Designing a minibinder for a bacterial transcriptional activator domain

How can a small protein grip a surface that mixes charged side chains with aromatic rings? Polar groups need partners to replace the water they lose on burial, while rings need close packing. The mostly helical site on this bacterial transcriptional activator domain-containing protein posed both problems.

Target sequence: MTRAELVQAIDVALAGRWDDAHTIVQRDEADEHAALVHGLLHEIEGDRANAAYWYRRAGRSPSGDDPRAELERLRESLAD

Starting binder sequence: SEEEDFKVKYVDFFIDEEGRRIVSIVVRFKGRRYRARVRLDENGEVVVEVDAPEEVREIIVRLLREHIREAVERLRQ

Backbone model:
């Protein structure tokens, strides 16, 4: 999954279009950044067990309490 | 009708911390979002759980019959 596609998924998620963001990240279940975004979407939705699975697939868990702030941080790192 | 007010938003798969394989189905029904979860128990029997009042649960299970069948096929492979 390209950096541009990941940034688009994050922008869609931050706009509150969570179902559309799910569709984007589900295109590449093996991509570690896509898996992290996927987990953050489920955390925003309150589905913690599902989020935990995707964090394991990503190989990391976000360190903060606010999934939206984590999305913003990831977006910034991908834009570099 | 009930069918016209019903939409599957997405279908997701995950494994919980106990190692249970779960298909999660998110739907919108009459303006509300509901989550259905399909898994197999230790005897291989289908368990469907919907986070909804019982009368809504029965309707959602009926409307999801095809998706549940597909989920069970995936869980049995």
């Amino acid at each position: 999954m390209t950096r541009a596609e990941l940034v688009q998924a994050i922008d869609v998620a931050l706009a509150g279009r969570w179902d559309d963001a799910h569709t984007i990240v589900q295109r590449d279940e093996a991509d570690e950044h896509a898996a992290l975004v996927h987990g953050l979407l489920h955390e925003i939705e309150g589905d913690r067990a599902n989020a935990a699975y995707w964090y394991r697939r990503a190989g990391r868990s976000p360190s903060g309490d606010d999934p939206r702030a984590e999305l913003e941080r990831l977006r910034e790192s991908l834009a570099d | 009708s009930e069918e016209e007010d019903f939409k599957v938003k997405y279908v997701d798969f995950f494994i919980d911390e106990e190692g249970r394989r779960i298909v999660s189905i998110v739907v919108r029904f009459k303006g509300r979002r509901y989550r259905a979860r399909v898994r197999l128990d230790e005897n291989g029997e289908v368990v469907v759980e919907v986070d909804a009042p019982e009368e809504v649960r029965e309707i959602i299970v009926r409307l999801l019959r095809e998706h549940i069948r597909e989920a069970v096929e995936r869980l049995r492979q």

The 77-residue binder faced the site with its first and third strands. Each step altered the best design so far, called the reference. All structures and outcomes here are model predictions, and none was tested experimentally.

Step 1. Phenylalanine went in place of Tyr10, and arginine in place of Asp12. Tyr10 had rested against the target's Asp19, His22 and His42 and hydrogen-bonded to its Glu45, while Asp12 had hydrogen-bonded to its His38, His42 and Asn50. The predicted loss was large, and the model could no longer place the binder reliably. Removing a hydroxyl and putting a long cation among histidines could each have contributed.

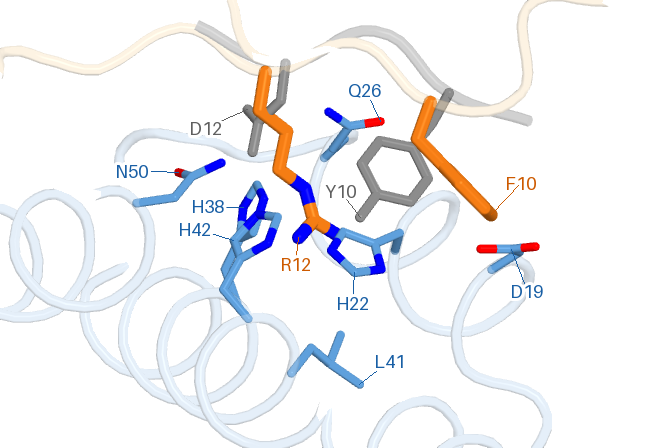
Arginine at 12 and phenylalanine at 10, laid onto the earlier pose near target Asp19, His22, His38 and His42, with old side chains gray, new ones orange and target residues blue. Each close-up shows one of several predicted models, with close polar atoms joined by dashes; the text follows the consensus of the predictions, so the two can differ.

Step 2. The edits were leucine in place of Phe14 and tyrosine in place of Ile15. Phe14 had lain against the target's Ala49, Asn50 and Tyr53. Ile15 had also met Tyr53, and its backbone had hydrogen-bonded to the target's Arg56. This variant was far less likely to bind, by the model, and had no dependable pose. The patch may need a flat ring at 14, a compact neighbor at 15, or both.

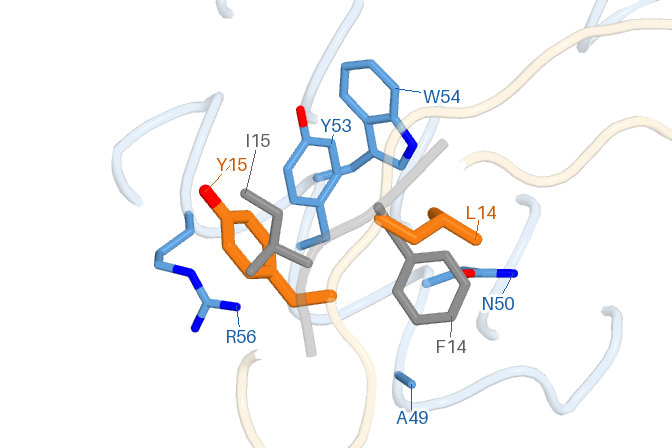
Leucine at 14 and tyrosine at 15, with target Ala49, Asn50, Tyr53 and Arg56.

Step 3. Methionine went in place of Val26 on the second strand, and alanine in place of Val61 in the helix. Neither valine had kept steady contact with the target. The pair outperformed in silico and became the reference. Met26 grazed the target's Asp19 and Glu45, while Ala61 stayed out of contact. Methionine's longer reach may have filled space at the interface edge, though the edits were not separated.

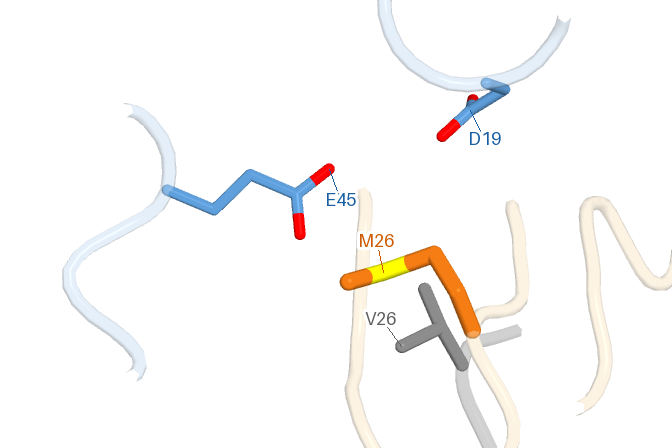
Methionine at 26, with target Asp19 and Glu45.

Step 4. This step put methionine in place of Phe14, the ring beside the target's Tyr53, and aspartate in place of Arg37, which had formed a salt bridge with the target's Asp47. A large predicted loss followed, with no reliable pose. Trading an attraction to Asp47 for a repulsion was a plausible cause, as was removing the ring.

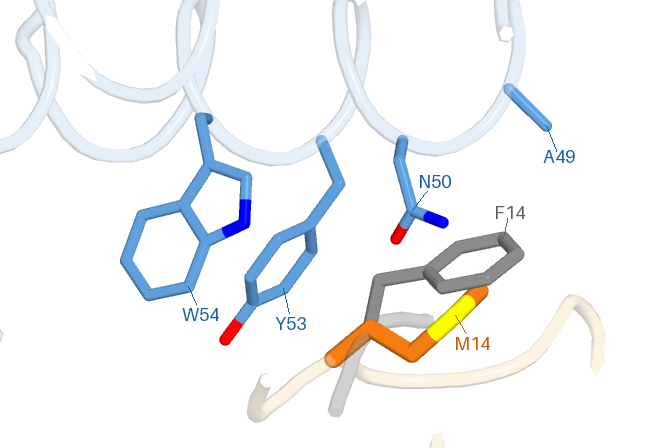
Methionine at 14, with target Ala49, Asn50, Tyr53 and Trp54.

Step 5. Histidine went in place of Val11, whose backbone had hydrogen-bonded to the target's Gln26. The variant underperformed in silico. The bond survived, so the contacts did not explain the result. Valine's branched side chain suits strands and may have steadied this one.

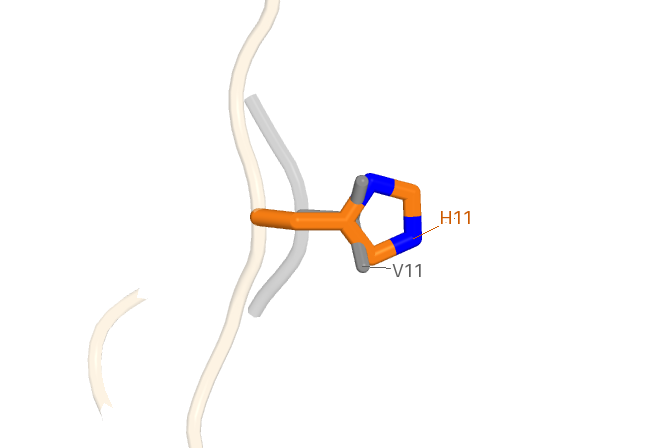
Histidine at 11, with no target residue near enough to draw.

Step 6. Aspartate went in place of Lys9, which had leaned on the target's Asp19, and isoleucine in place of Met26, which had brushed its Asp19 and Glu45. By the model, binding became less likely. Asp9 brought a negative charge close to Asp19, and Ile26 lost touch with the target. The binder's Arg28 gained a salt bridge to Asp19, apparently too little to compensate.

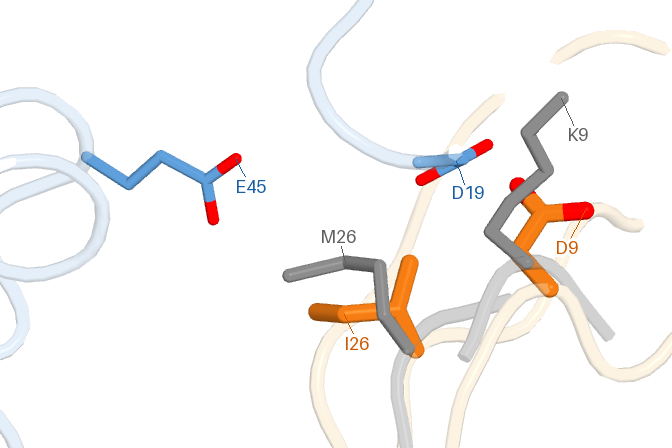
Aspartate at 9 and isoleucine at 26, with target Asp19 and Glu45.

Step 7. The edits were aspartate in place of Ile15, which had sat against the target's Tyr53, and asparagine in place of Arg33, which had formed salt bridges with its Asp19 and Glu45. The design underperformed badly in silico, and its placement became uncertain. A charge against an aromatic face could have been costly, as could depriving the target's acids of their cation.

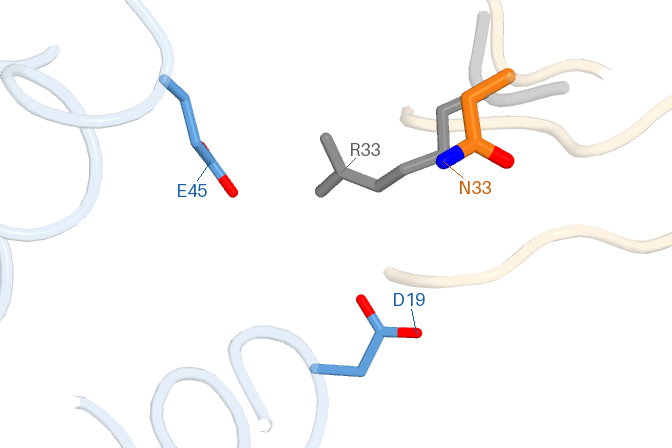
Asparagine at 33, with target Asp19 and Glu45.

Step 8. Tyrosine went in place of Lys9, next to the target's Asp19, and valine in place of Ile15, which had engaged its Tyr53 and Arg56. The result was a large predicted loss. Tyr9 still met Asp19 and Val15 still met Tyr53, but the backbone bond to Arg56 disappeared. The smaller side chain may have shifted the strand, and tyrosine offered Asp19 no positive charge.

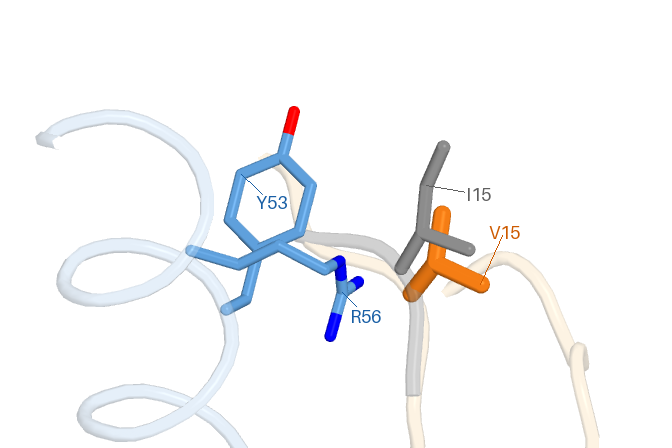
Valine at 15, with target Tyr53 and Arg56.

Step 9. Alanine went in place of Phe13, which had only skimmed the target's Tyr53 and Trp54, and methionine in place of Phe14, which had covered its Ala49, Asn50 and Tyr53. Binding was far less likely, by the model, which found no convincing pose. Every variant lacking Phe14 had ended this way, suggesting that its ring mattered, although each carried a second edit.

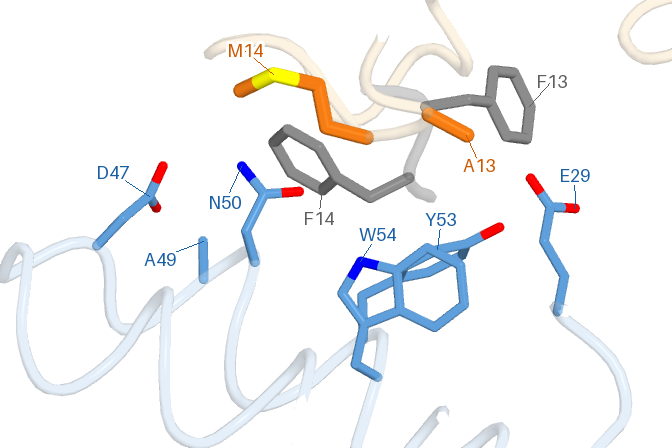
Methionine at 14 and alanine at 13, with target Ala49, Asn50, Tyr53 and Trp54.

Step 10. Asparagine went in place of Arg35, and histidine in place of Arg37. Both arginines had formed salt bridges with the target's Asp47. The outcome was a predicted gain, and both edits entered the reference. Asn35 and His37 each hydrogen-bonded to Asp47, with His37 also lying against it. The binder's Ser24 gained hydrogen bonds to the target's Asp47 and Asn50, although the binder's Asp12 now sat near the like-charged target Glu29. Shorter donors may have let the sheet settle closer, with less flexibility to give up on binding.

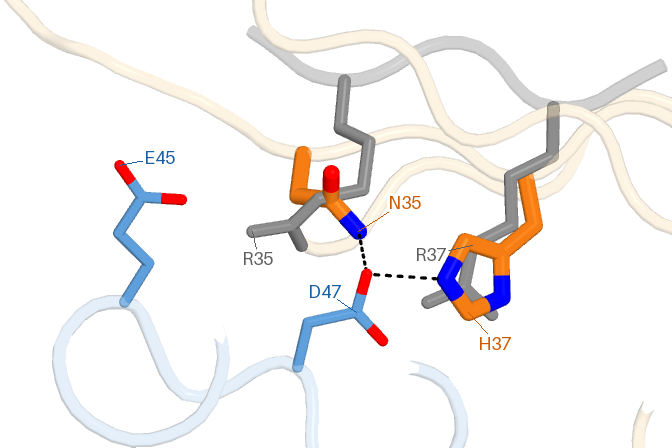
Asparagine at 35 and histidine at 37, with target Glu45 and Asp47.

Step 11. Glutamate went in place of His37, a partner of the target's Asp47, and lysine in place of His67, a helix residue with no lasting target contact. This pair underperformed in silico. Glu37 sat close to Asp47, while Lys67 made no steady contact. The binder lost its Ser24 bond to Asp47 and a salt bridge from Lys9 to the target's Asp19, though Asp12 drew away from the target's Glu29. Repulsion at 37 was the likeliest cause, consistent with step 4.

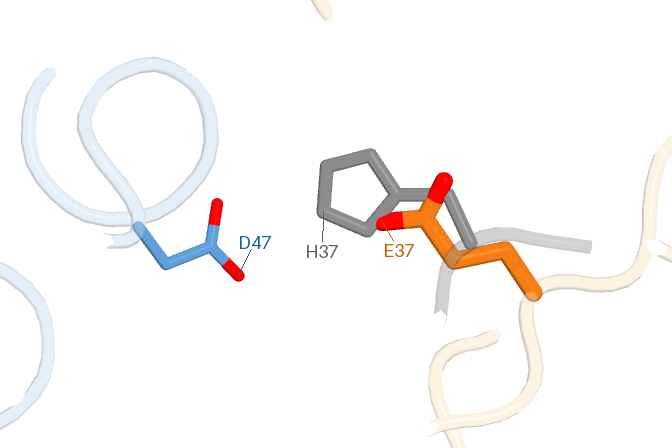
Glutamate at 37, with target Asp47.

Step 12. The sole edit was alanine in place of Asp12, which by then hydrogen-bonded to the target's His22, Gln26, His38, His42 and Trp54. The predicted loss was large, and no trustworthy pose remained. Here the effect belonged to one residue. Its carboxylate probably anchored the binder among the target's hydrogen-bond donors, which a methyl group cannot do.

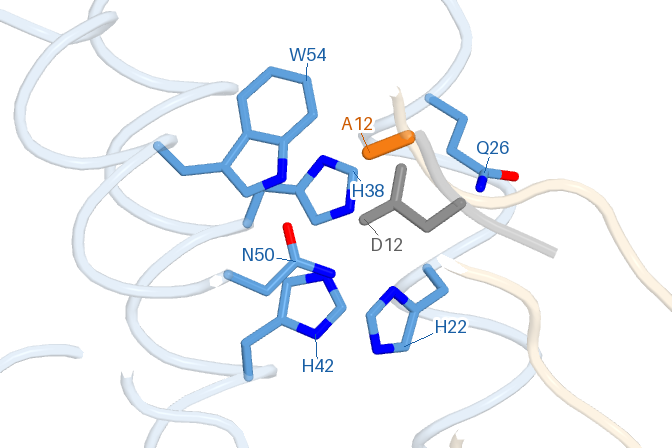
Alanine at 12, with target His22, Gln26, His38, His42 and Trp54.

Step 13. Isoleucine went in place of Val8, a first-strand residue without steady target contact. The variant was more likely to bind, by the model, and became the reference. Ile8 made no steady contact either, but the binder's Asn35 gained a hydrogen bond to the backbone of the target's Glu45. The benefit was presumably indirect, perhaps through better packing within the binder.

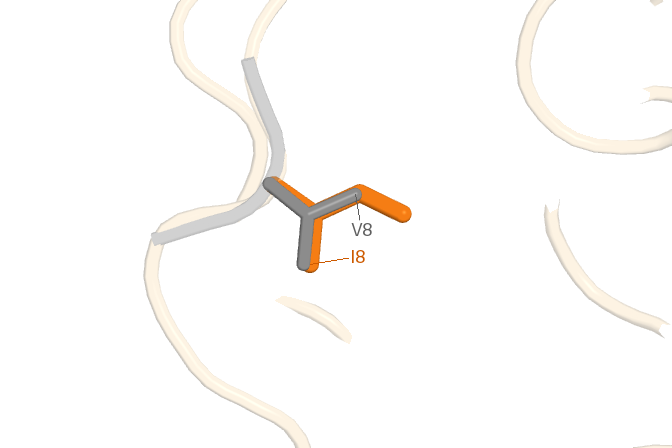
Isoleucine at 8, with no target residue near enough to draw.

Step 14. The edits were isoleucine in place of Phe13, which had grazed the target's Tyr53 and Trp54, and glutamine in place of the loop residue Glu17, which had brushed its Ala52 and Arg56. A predicted loss resulted. Ile13 kept the same light contacts, Gln17 touched only Arg56, and the binder's Asp12 lost its bond to the target's His22. A small strand shift or the loss of negative charge near Arg56 might account for it.

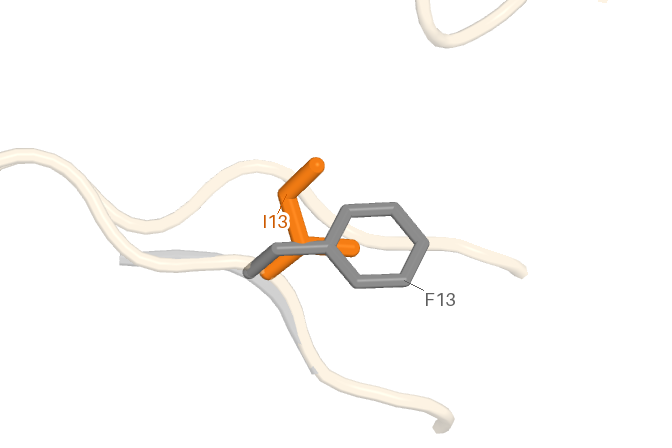
Isoleucine at 13, with no target residue near enough to draw.

Step 15. Histidine went in place of Val11, backbone-bonded to the target's Gln26, and lysine in place of His67, which lay clear of the interface. The design fell far below the reference in silico. The Gln26 bond held, but the binder's Tyr10, Asp12 and Asn35 lost, respectively, packing against the target's His42, a bond to its His22 and packing against its Asp47. Disturbing position 11 may have displaced its neighbors, though Lys67 could have contributed.

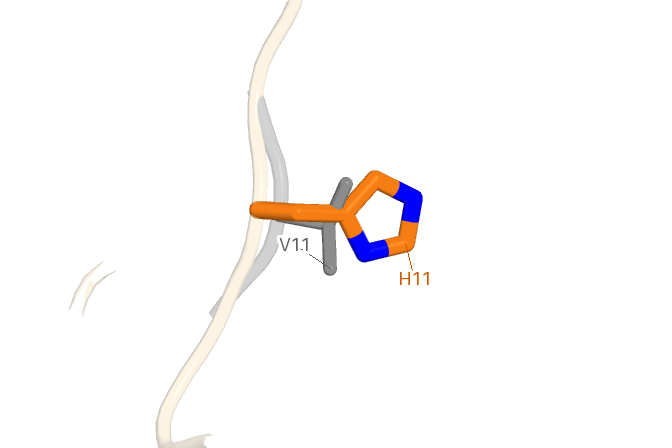
Histidine at 11, with no target residue near enough to draw.

Step 16. Alanine went in place of Val23, a second-strand residue with no steady target contact. The model judged binding less likely. Ala23 stayed out of contact, but the binder's Asn35 no longer lay against the target's Asp47. The smaller side chain may have weakened support for the sheet.

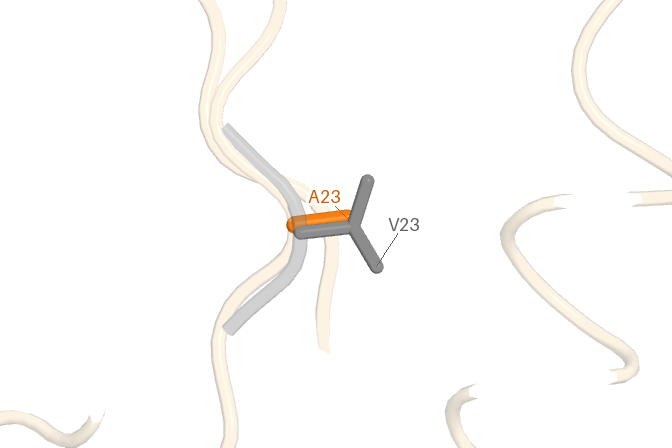
Alanine at 23, with no target residue near enough to draw.

Step 17. This step combined alanine in place of Val23 with proline in place of Glu58 in the helix. Neither original residue had held a target contact. The combination underperformed in silico, with no contact change to explain it. Since alanine alone had brought a loss, proline's share was unclear.

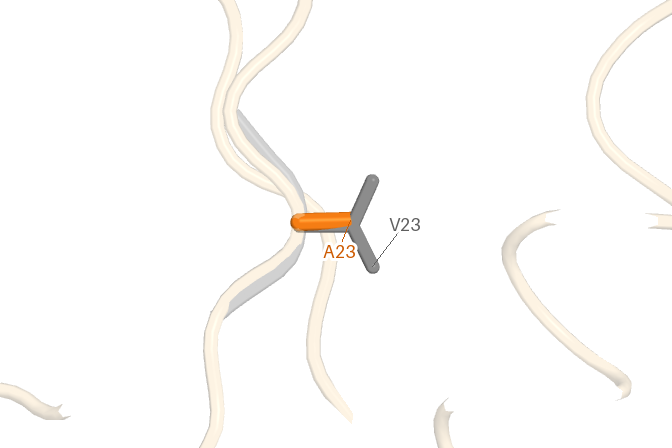
Alanine at 23, shown without target residues because none lies close enough.

Step 18. Histidine went in place of Val11, whose backbone met the target's Gln26, and alanine in place of the non-contacting Val23. The outcome was a predicted loss. The Gln26 bond persisted, and the binder's Asp12 gained a bond to the target's Asn50 and left the vicinity of its Glu29, but Tyr10 lost its packing against the target's His42. Each edit had underperformed alone, and both removed a strand-favoring valine.

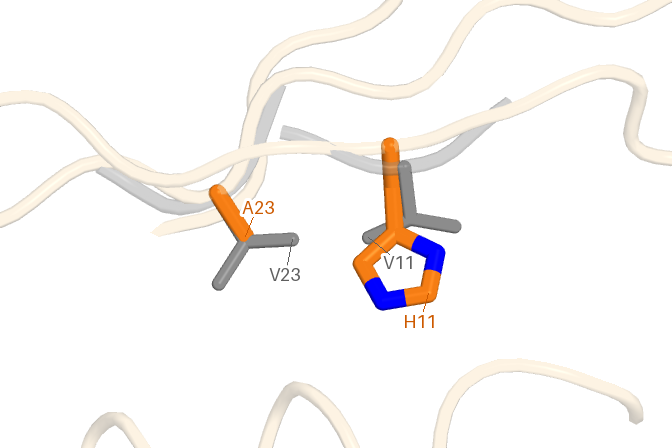
Histidine at 11 and alanine at 23, with no target residue near enough to draw.

The best design was the reference from step 13, carrying Ile8, Met26, Asn35, His37 and Ala61. It far outperformed the starting binder in silico, and its interface was predicted with confidence.

Final binder sequence: SEEEDFKIKYVDFFIDEEGRRIVSIMVRFKGRRYNAHVRLDENGEVVVEVDAPEEVREIIARLLREHIREAVERLRQ

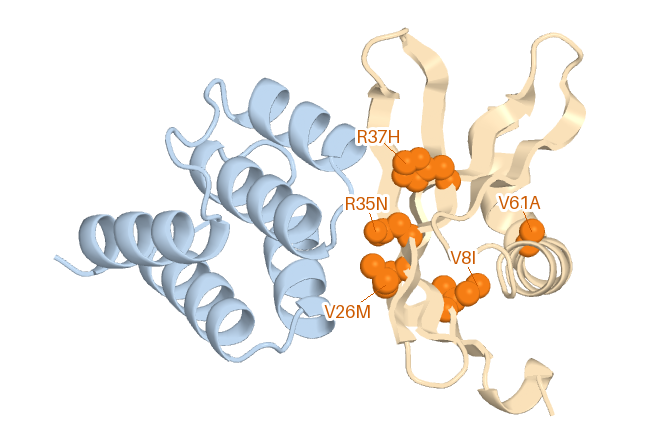
The final complex, with the target pale blue, the binder pale orange and side chains that differ from the start as orange spheres.

The predictions favored a binder whose first strand carried the interface. The clearest need was for Asp12, bonded to the target's His22, His38, His42 and Trp54. On the evidence of paired edits, they also favored Tyr10 against the target's histidines, and an aromatic Phe14 and aliphatic Ile15 against its Tyr53. The target's Asp19 and Glu45 were suited by the binder's cationic Lys9 and Arg33, with Met26 packing alongside. Its Asp47 was better served by compact hydrogen-bond donors, the binder's Ser24, Asn35 and His37, than by a pair of arginines. Branched side chains were favored at binder positions 8, 11 and 23, probably as support for the sheet. The predictions argued against acids at binder positions 9 and 37, against removing the carboxylate at 12 or the ring at 14, and against histidine at 11 or alanine at 23.